# Mutating a minibinder against KDPG/KHG aldolase

The target is 2-dehydro-3-deoxyphosphogluconate aldolase/4-hydroxy-2-oxoglutarate aldolase, a sugar-acid cleaving enzyme. Its site is a mostly helical surface where alanines and threonines lie among charged residues.

Target sequence: MANEIEQRLEAAGLIPVLRAKSTTEAHALVEAMMAGGVEVMEVTMTVPGAIDLLKDLRKTYGDRLLLGSGTVTTAAEAVATIEAGAEFVISPSLHLDVVETTLRAGKVSIPGGLTPTEVVTAWRAGAAYVKVFPCSAVGGASYLRALKAPLPEIRLIPTGGVTIATAADFLHAGASALGVGSDLVNPKAIAEGRAADITHIARQYREVIARVRSGSQA

Starting binder, 91 residues: SDDDDDDEALDAAEDRNLDQSEGGRGTPAERFRRFLVTLAILTRVFIHHLRRGRLDDARKAYKLIRRSIRRQRRQVARDNGLDNPDDLDKL

The two are predicted to dock like this:
Amino acid sequence: MANEIEQRLEAAGLIPVLRAKSTTEAHALVEAMMAGGVEVMEVTMTVPGAIDLLKDLRKTYGDRLLLGSGTVTTAAEAVATIEAGAEFVISPSLHLDVVETTLRAGKVSIPGGLTPTEVVTAWRAGAAYVKVFPCSAVGGASYLRALKAPLPEIRLIPTGGVTIATAADFLHAGASALGVGSDLVNPKAIAEGRAADITHIARQYREVIARVRSGSQA
Amino acid sequence: SDDDDDDEALDAAEDRNLDQSEGGRGTPAERFRRFLVTLAILTRVFIHHLRRGRLDDARKAYKLIRRSIRRQRRQVARDNGLDNPDDLDKL
């Protein structure tokens, strides 16, 4: 269960961070990204009706879309989103009760951690990955590389300010996956009738990840 | 004001940004393909909400479809050197 979820997350290498002002906007964003080959979605608790949206997405897409919850800061939220269909649980910060609750449910925990102490604490608590947030604000790929040097076994997901222009740098610095918000998840494009622009950049992210990973295997 | 009137105001505001938009780049054929992709995405959203009886959400999706069509007509007018998309009917 959790190992299969981890394998899917690692294979995708991309976790879009879904924020939206309405259910219709959220669904349009999801459809546009999936049309670009996205197979993973973090539904943040900031989305109105996030629990109902998780249920709807699970029913609509089934195994085609790996669902997780984001902005989860309490054990009660973790339980509620897991019951709604979340298979991974993401926090912007470190909440050990959220980590423990998620692991007890047999799901993947991805707590936030910015400093070495927070990252190690999260990892030792059983996190499958540590979300490094807000990574670009503190140096981006250079910061991530510095974290990885003494902690090579800890799987990191840089989030906050990741763009298509920096994606390869983060991957070369040792990112296990990329947490991507507004550069990919663009509600303005939906509102302006440009959903295809989202599909296009989703494909670009997939191409960059595949390119860097194929070069690493060489 | 009527929801349709609000959409026209939003479309007018977007005219100022058309030349700066990534959606305005490429050949006419490439732009038309992007329009078709957008239309397919929004139609799937519309049908999804309609089948669930979520009429308010279906109405919102329909408004996005209409906006995408109006955006495409403005682009085609510009491709033909017209300032007003209504003049396409005269070609």

The binder meets the site mainly through helices 2 and 3. All structures and binding effects described here are computed, and none has been measured. Each candidate is built on the running best and compared with it.

## Candidate 1: V45H

Binder V45, on helix 2, packs against target H27, A28 and E31. With V45H, computed binding goes down sharply. No reliable bound pose emerges, perhaps because a larger, polar ring fits poorly into the space valine fills.

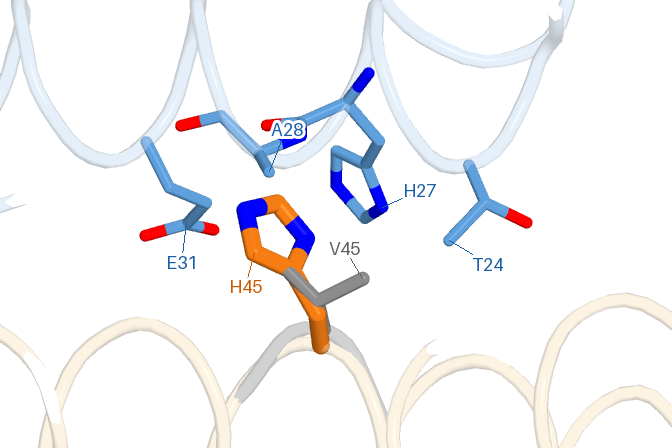
V45H overlaid on the earlier pose near target T24, H27, A28 and E31, with the old side chain gray, the new one orange and target residues blue. Here and below, any dashes link polar atoms that lie close in one sampled model; the text counts only contacts that most of the models share.

## Candidate 2: E14M and R52Q

On helix 1, binder E14 rests against target E192. On helix 2, R52 forms a salt bridge with target D56 but lies near the like-charged target K59. Together, E14M and R52Q leave predicted binding about the same.

M14 still touches target E192, Q52 only grazes target D56, and binder H49 gains contact with target T24. Losing the salt bridge may be offset by relieving repulsion. Neither mutation is kept.

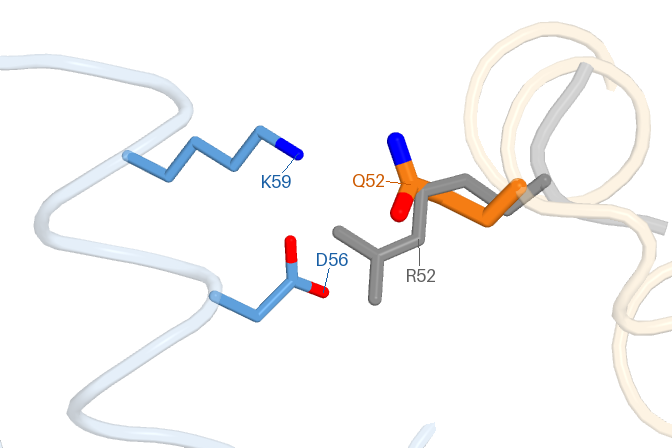
R52Q beside target D56 and K59.

## Candidate 3: E14R

E14R reverses the charge of the binder glutamate that touches target E192. The calculation strongly disfavors it and finds no dependable pose. Opposite charges might have been expected to attract, and the contacts do not explain the result.

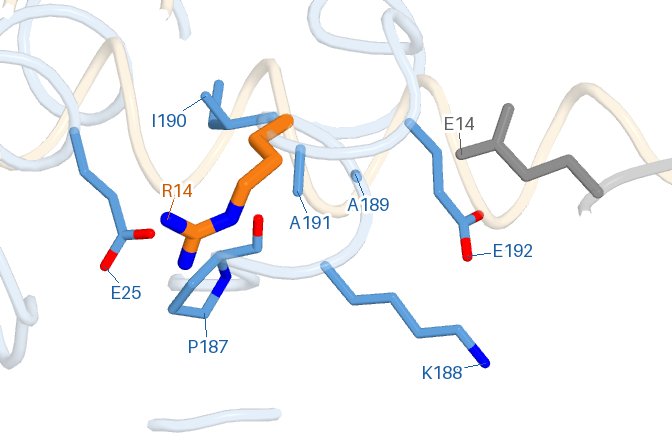
E14R overlaid on the earlier pose, with target E25 and P187 through E192.

## Candidate 4: T38F and H48T

Both positions lie on binder helix 2. T38 hydrogen-bonds to the backbone of target A195 and A196 and packs on A195, while H48 touches target H27 and T60 and hydrogen-bonds to target D56. The candidate carrying T38F and H48T is predicted to bind far more weakly.

Its placement is uncertain. Phenylalanine has no hydroxyl for the backbone bonds, and threonine may be too short to reach target D56, so either could be responsible.

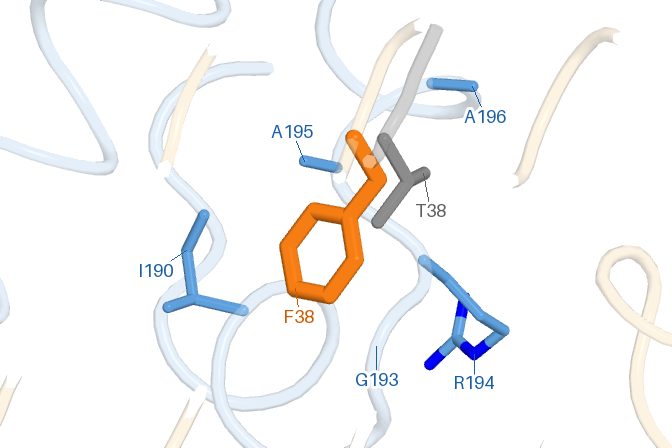
T38F with target I190 and G193 through A196.

## Candidate 5: V37K and H49L

On helix 2, binder V37 sits against target A196, and H49 just brushes target T23, T24 and H27. Combining V37K with H49L is expected to hurt badly. The model cannot settle on a pose. A charge facing alanine's methyl group is a plausible problem, but the two effects cannot be separated.

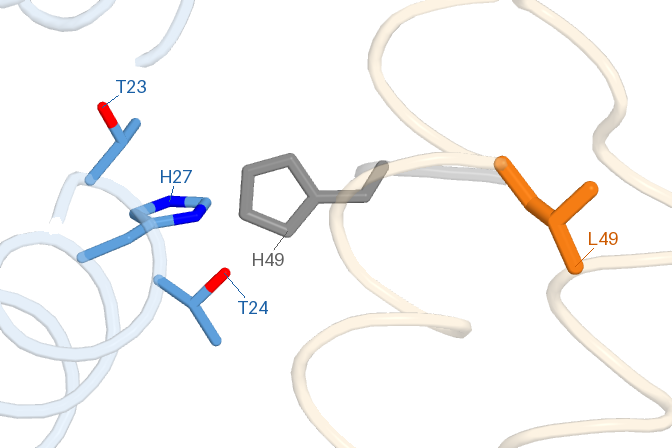
H49L overlaid on the earlier pose beside target T23, T24 and H27.

## Candidate 6: E14K

E14K puts lysine in place of the binder glutamate next to target E192. This is predicted to weaken binding, though less than arginine does. K14 makes no lasting contact with the target, so the possible salt bridge never forms. A nearby acid evidently does not guarantee a good position for a base.

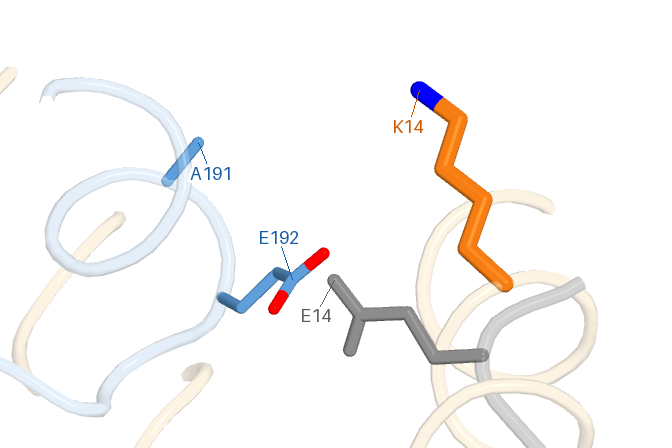
E14K near target A191 and E192.

## Candidate 7: D57E

Binder D57, on helix 3, hydrogen-bonds to target T24 through both backbone and side chain. D57E adds one methylene, and computed binding is essentially unchanged.

E57 keeps those bonds, adds one to the backbone of target T24 and touches target T23. Binder H49 also engages target T24, while binder I41 loses target A35. The gains and the loss may cancel, and the running best retains aspartate.

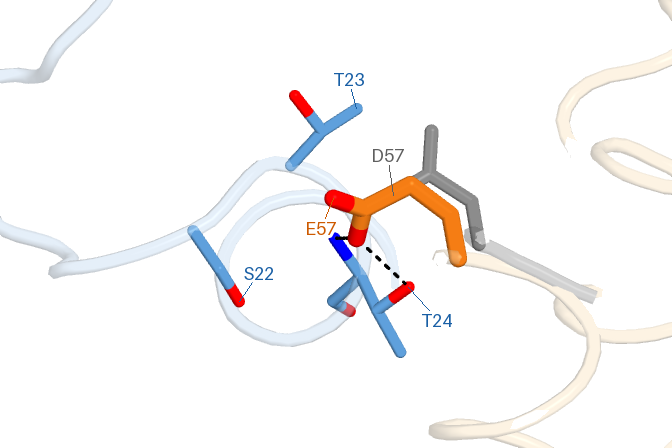
D57E with target S22, T23 and T24.

## Candidate 8: R44L

On helix 2, binder R44 packs against target E31 and forms a salt bridge with it, although target R64 is close. R44L is disfavored by the calculation.

Leucine preserves the packing but cannot pair with the charge, and binder I41 loses contact with target A35. The salt bridge seems to be worth more than relief from the neighboring positive charge.

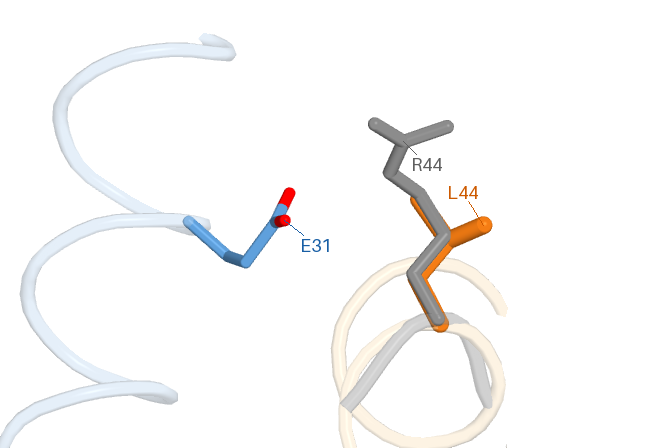
R44L facing target E31.

## Candidate 9: E14M and T38S

E14M changes the binder residue touching target E192, while T38S trims a methyl from the threonine bonded to the backbone of target A195 and A196. This candidate is predicted to bind more tightly, and it becomes the running best with both mutations.

M14 stays against target E192. S38 keeps the backbone bonds but gives up packing on target A195. Binder S68 now touches target G193 and hydrogen-bonds to its backbone, while binder R44 loses its packing on target E31. A smaller hydroxyl-bearing residue may let the helices settle differently, but neither mutation is tested alone, so the credit is shared.

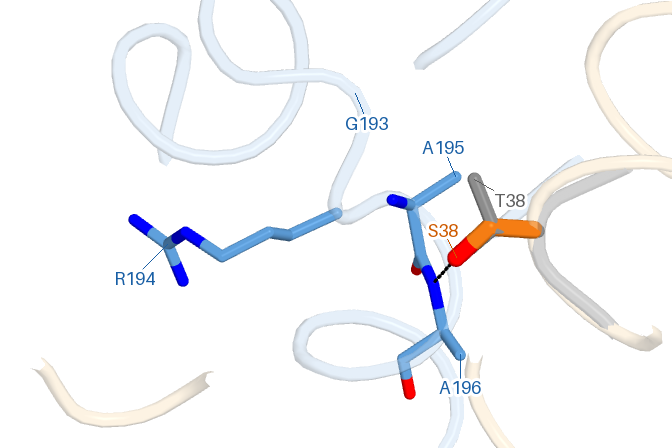
T38S with target G193, R194, A195 and A196.

## Candidate 10: V37E

V37E introduces an acid where binder valine contacts target A196. Computed binding falls steeply, and no trustworthy pose remains. The carboxylate probably suits neither the nonpolar alanine nor the neighboring target D197.

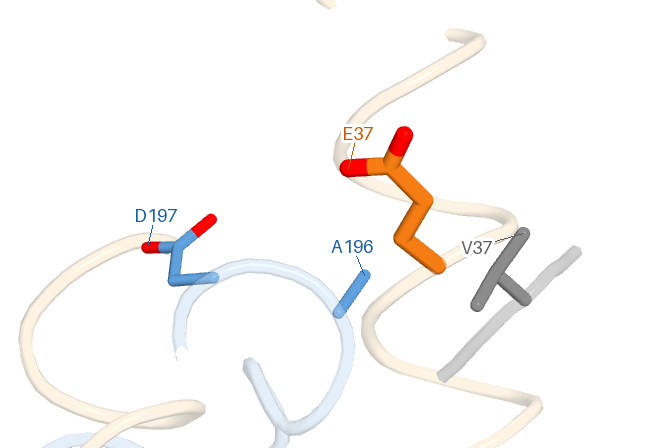
V37E overlaid on the earlier pose next to target A196 and D197.

## Candidate 11: R34Y

Binder R34, on helix 2, also leans on target A196. R34Y is predicted to weaken binding greatly.

Yet tyrosine keeps that contact and adds packing and a hydrogen bond with target H200, while binder E22 comes against target D197. Bringing two acids together while removing a positive charge could be costly, but the contacts do not clearly account for so large a drop.

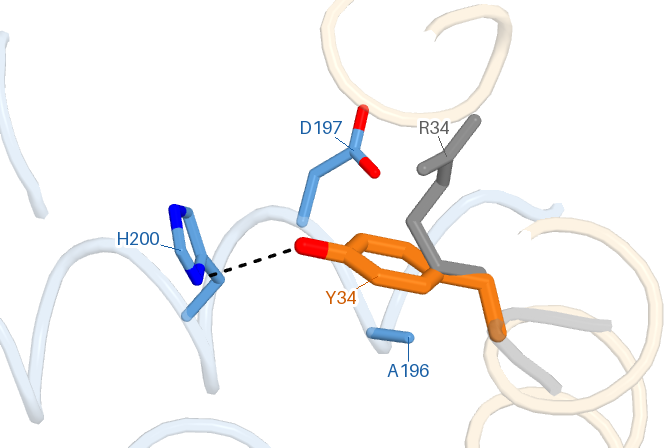
R34Y with target A196, D197 and H200.

## Candidate 12: H49F

H49F swaps one ring for another where binder histidine only skims target T23, T24 and H27. The calculation favors this mutation, and it joins E14M and T38S in the running best.

F49 packs against all three residues. Its larger, nonpolar face probably covers this patch better than histidine does. The gain comes even though binder M14 leaves target E192 and binder D57 loses its backbone hydrogen bond to target T24.

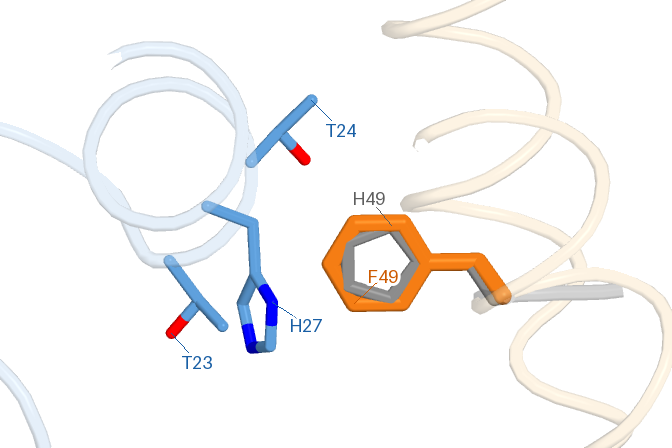
H49F beside target T23, T24 and H27.

## Candidate 13: V37E

With F49 now present, V37E again replaces the binder valine resting on target A196. It is expected to hurt severely.

This time there is a pose, in which E37 hardly reaches target A196. New salt bridges join binder R34 to target D197 and binder R54 to target D56, but apparently cannot make up for replacing a nonpolar contact with a charge.

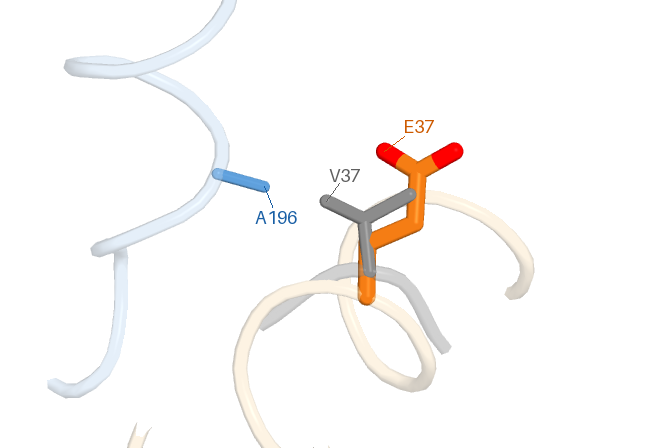
V37E near target A196.

## Candidate 14: L10I and V37E

L10I alters a helix 1 residue with no stable target contact, and V37E alters the binder's contact with target A196. Predicted binding is much weaker.

I10 remains off the interface, and E37 only grazes target A196 and R203. Binder R34 pairs with target D197, and binder M14 and D57 recover their lost contacts, but I41 slips from target A35. Since V37E alone causes a large drop, it is the likely cause here too.

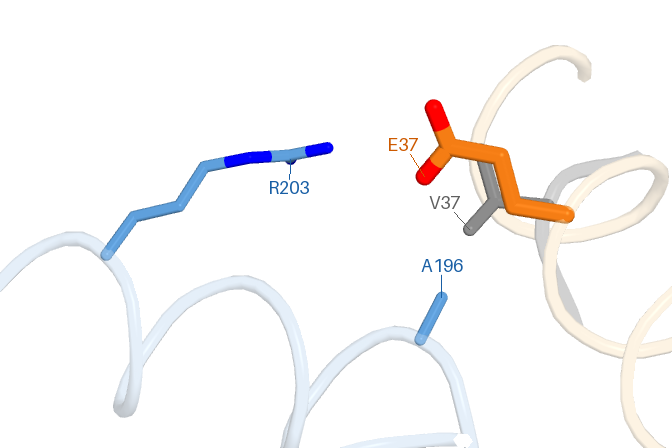
V37E with target A196 and R203.

## Candidate 15: S38I

In the running best, binder S38 hydrogen-bonds to the backbone of target A195 and A196 and again packs on A195. S38I sends computed binding far down, leaving no convincing pose. Isoleucine adds bulk and removes the hydroxyl, as phenylalanine did, suggesting that this position needs a small hydrogen-bonding side chain.

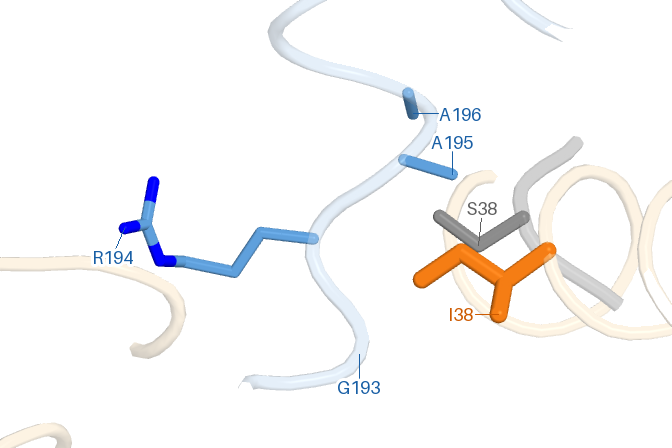
S38I with target G193 through A196.

## Candidate 16: V45M

V45M lengthens the binder side chain nestled against target H27, A28 and E31. The candidate is predicted to bind much more weakly.

M45 touches target H27 and A28 but no longer E31. Binder H48 loses its hydrogen bond to target D56, which gains a salt bridge with binder R54. Methionine is nonpolar, so together with V45H this points to size or shape as the constraint.

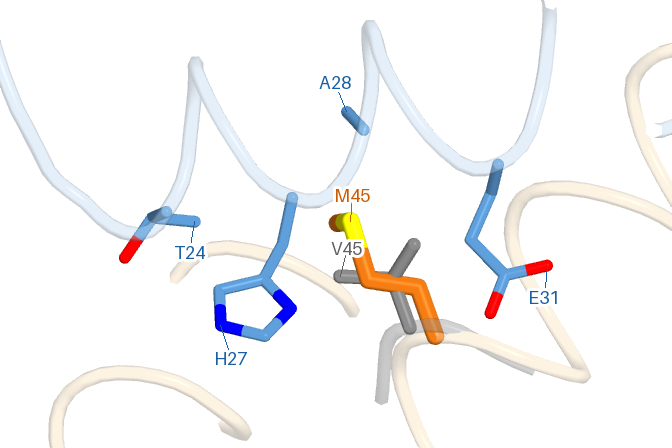
V45M with target T24, H27, A28 and E31.

## The best design

Candidate 12, carrying E14M, T38S and H49F, is the best overall. It is predicted to bind more tightly than the starting design, with a confidently modelled interface.

Its sequence: SDDDDDDEALDAAMDRNLDQSEGGRGTPAERFRRFLVSLAILTRVFIHFLRRGRLDDARKAYKLIRRSIRRQRRQVARDNGLDNPDDLDKL

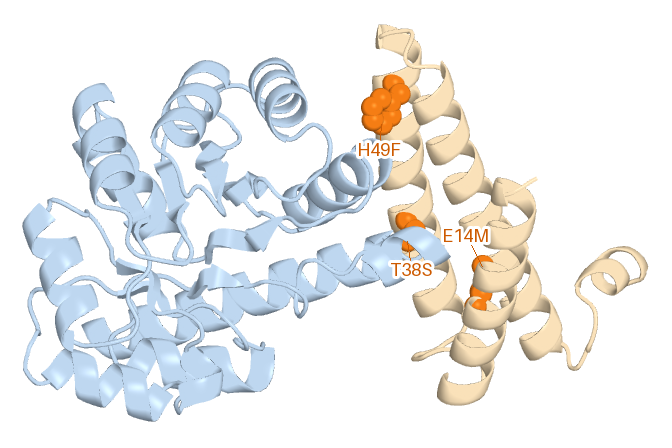
The whole complex, with the target pale blue, the binder pale orange and side chains that differ from the start as orange spheres.

## What this target wants from a binder

The predictions favor compact side chains where helix 2 lies closest to the target: valine at 37 against target A196, a small hydroxyl at 38 for the backbone of target A195 and A196, and valine at 45 against target H27, A28 and E31. Binder I41, never varied, spans target E31, A32, A35 and A195. Position 49 has room for phenylalanine over target T23, T24 and H27.

Polar contacts surround this packing. Binder R44 is favored over leucine opposite target E31, while H48 and R52 engage target D56, though neither is tested alone. On helix 3, either acid at 57 bonds to target T24. The unvaried binder residues L64, R67 and S68 meet target I190, A191 and G193.

The calculations argue against a charge at binder position 37, bulky nonpolar residues at 38, larger side chains at 45, tyrosine at 34 and a positive charge at 14. Added contacts alone do not ensure better predicted binding, especially when existing close fits are disturbed.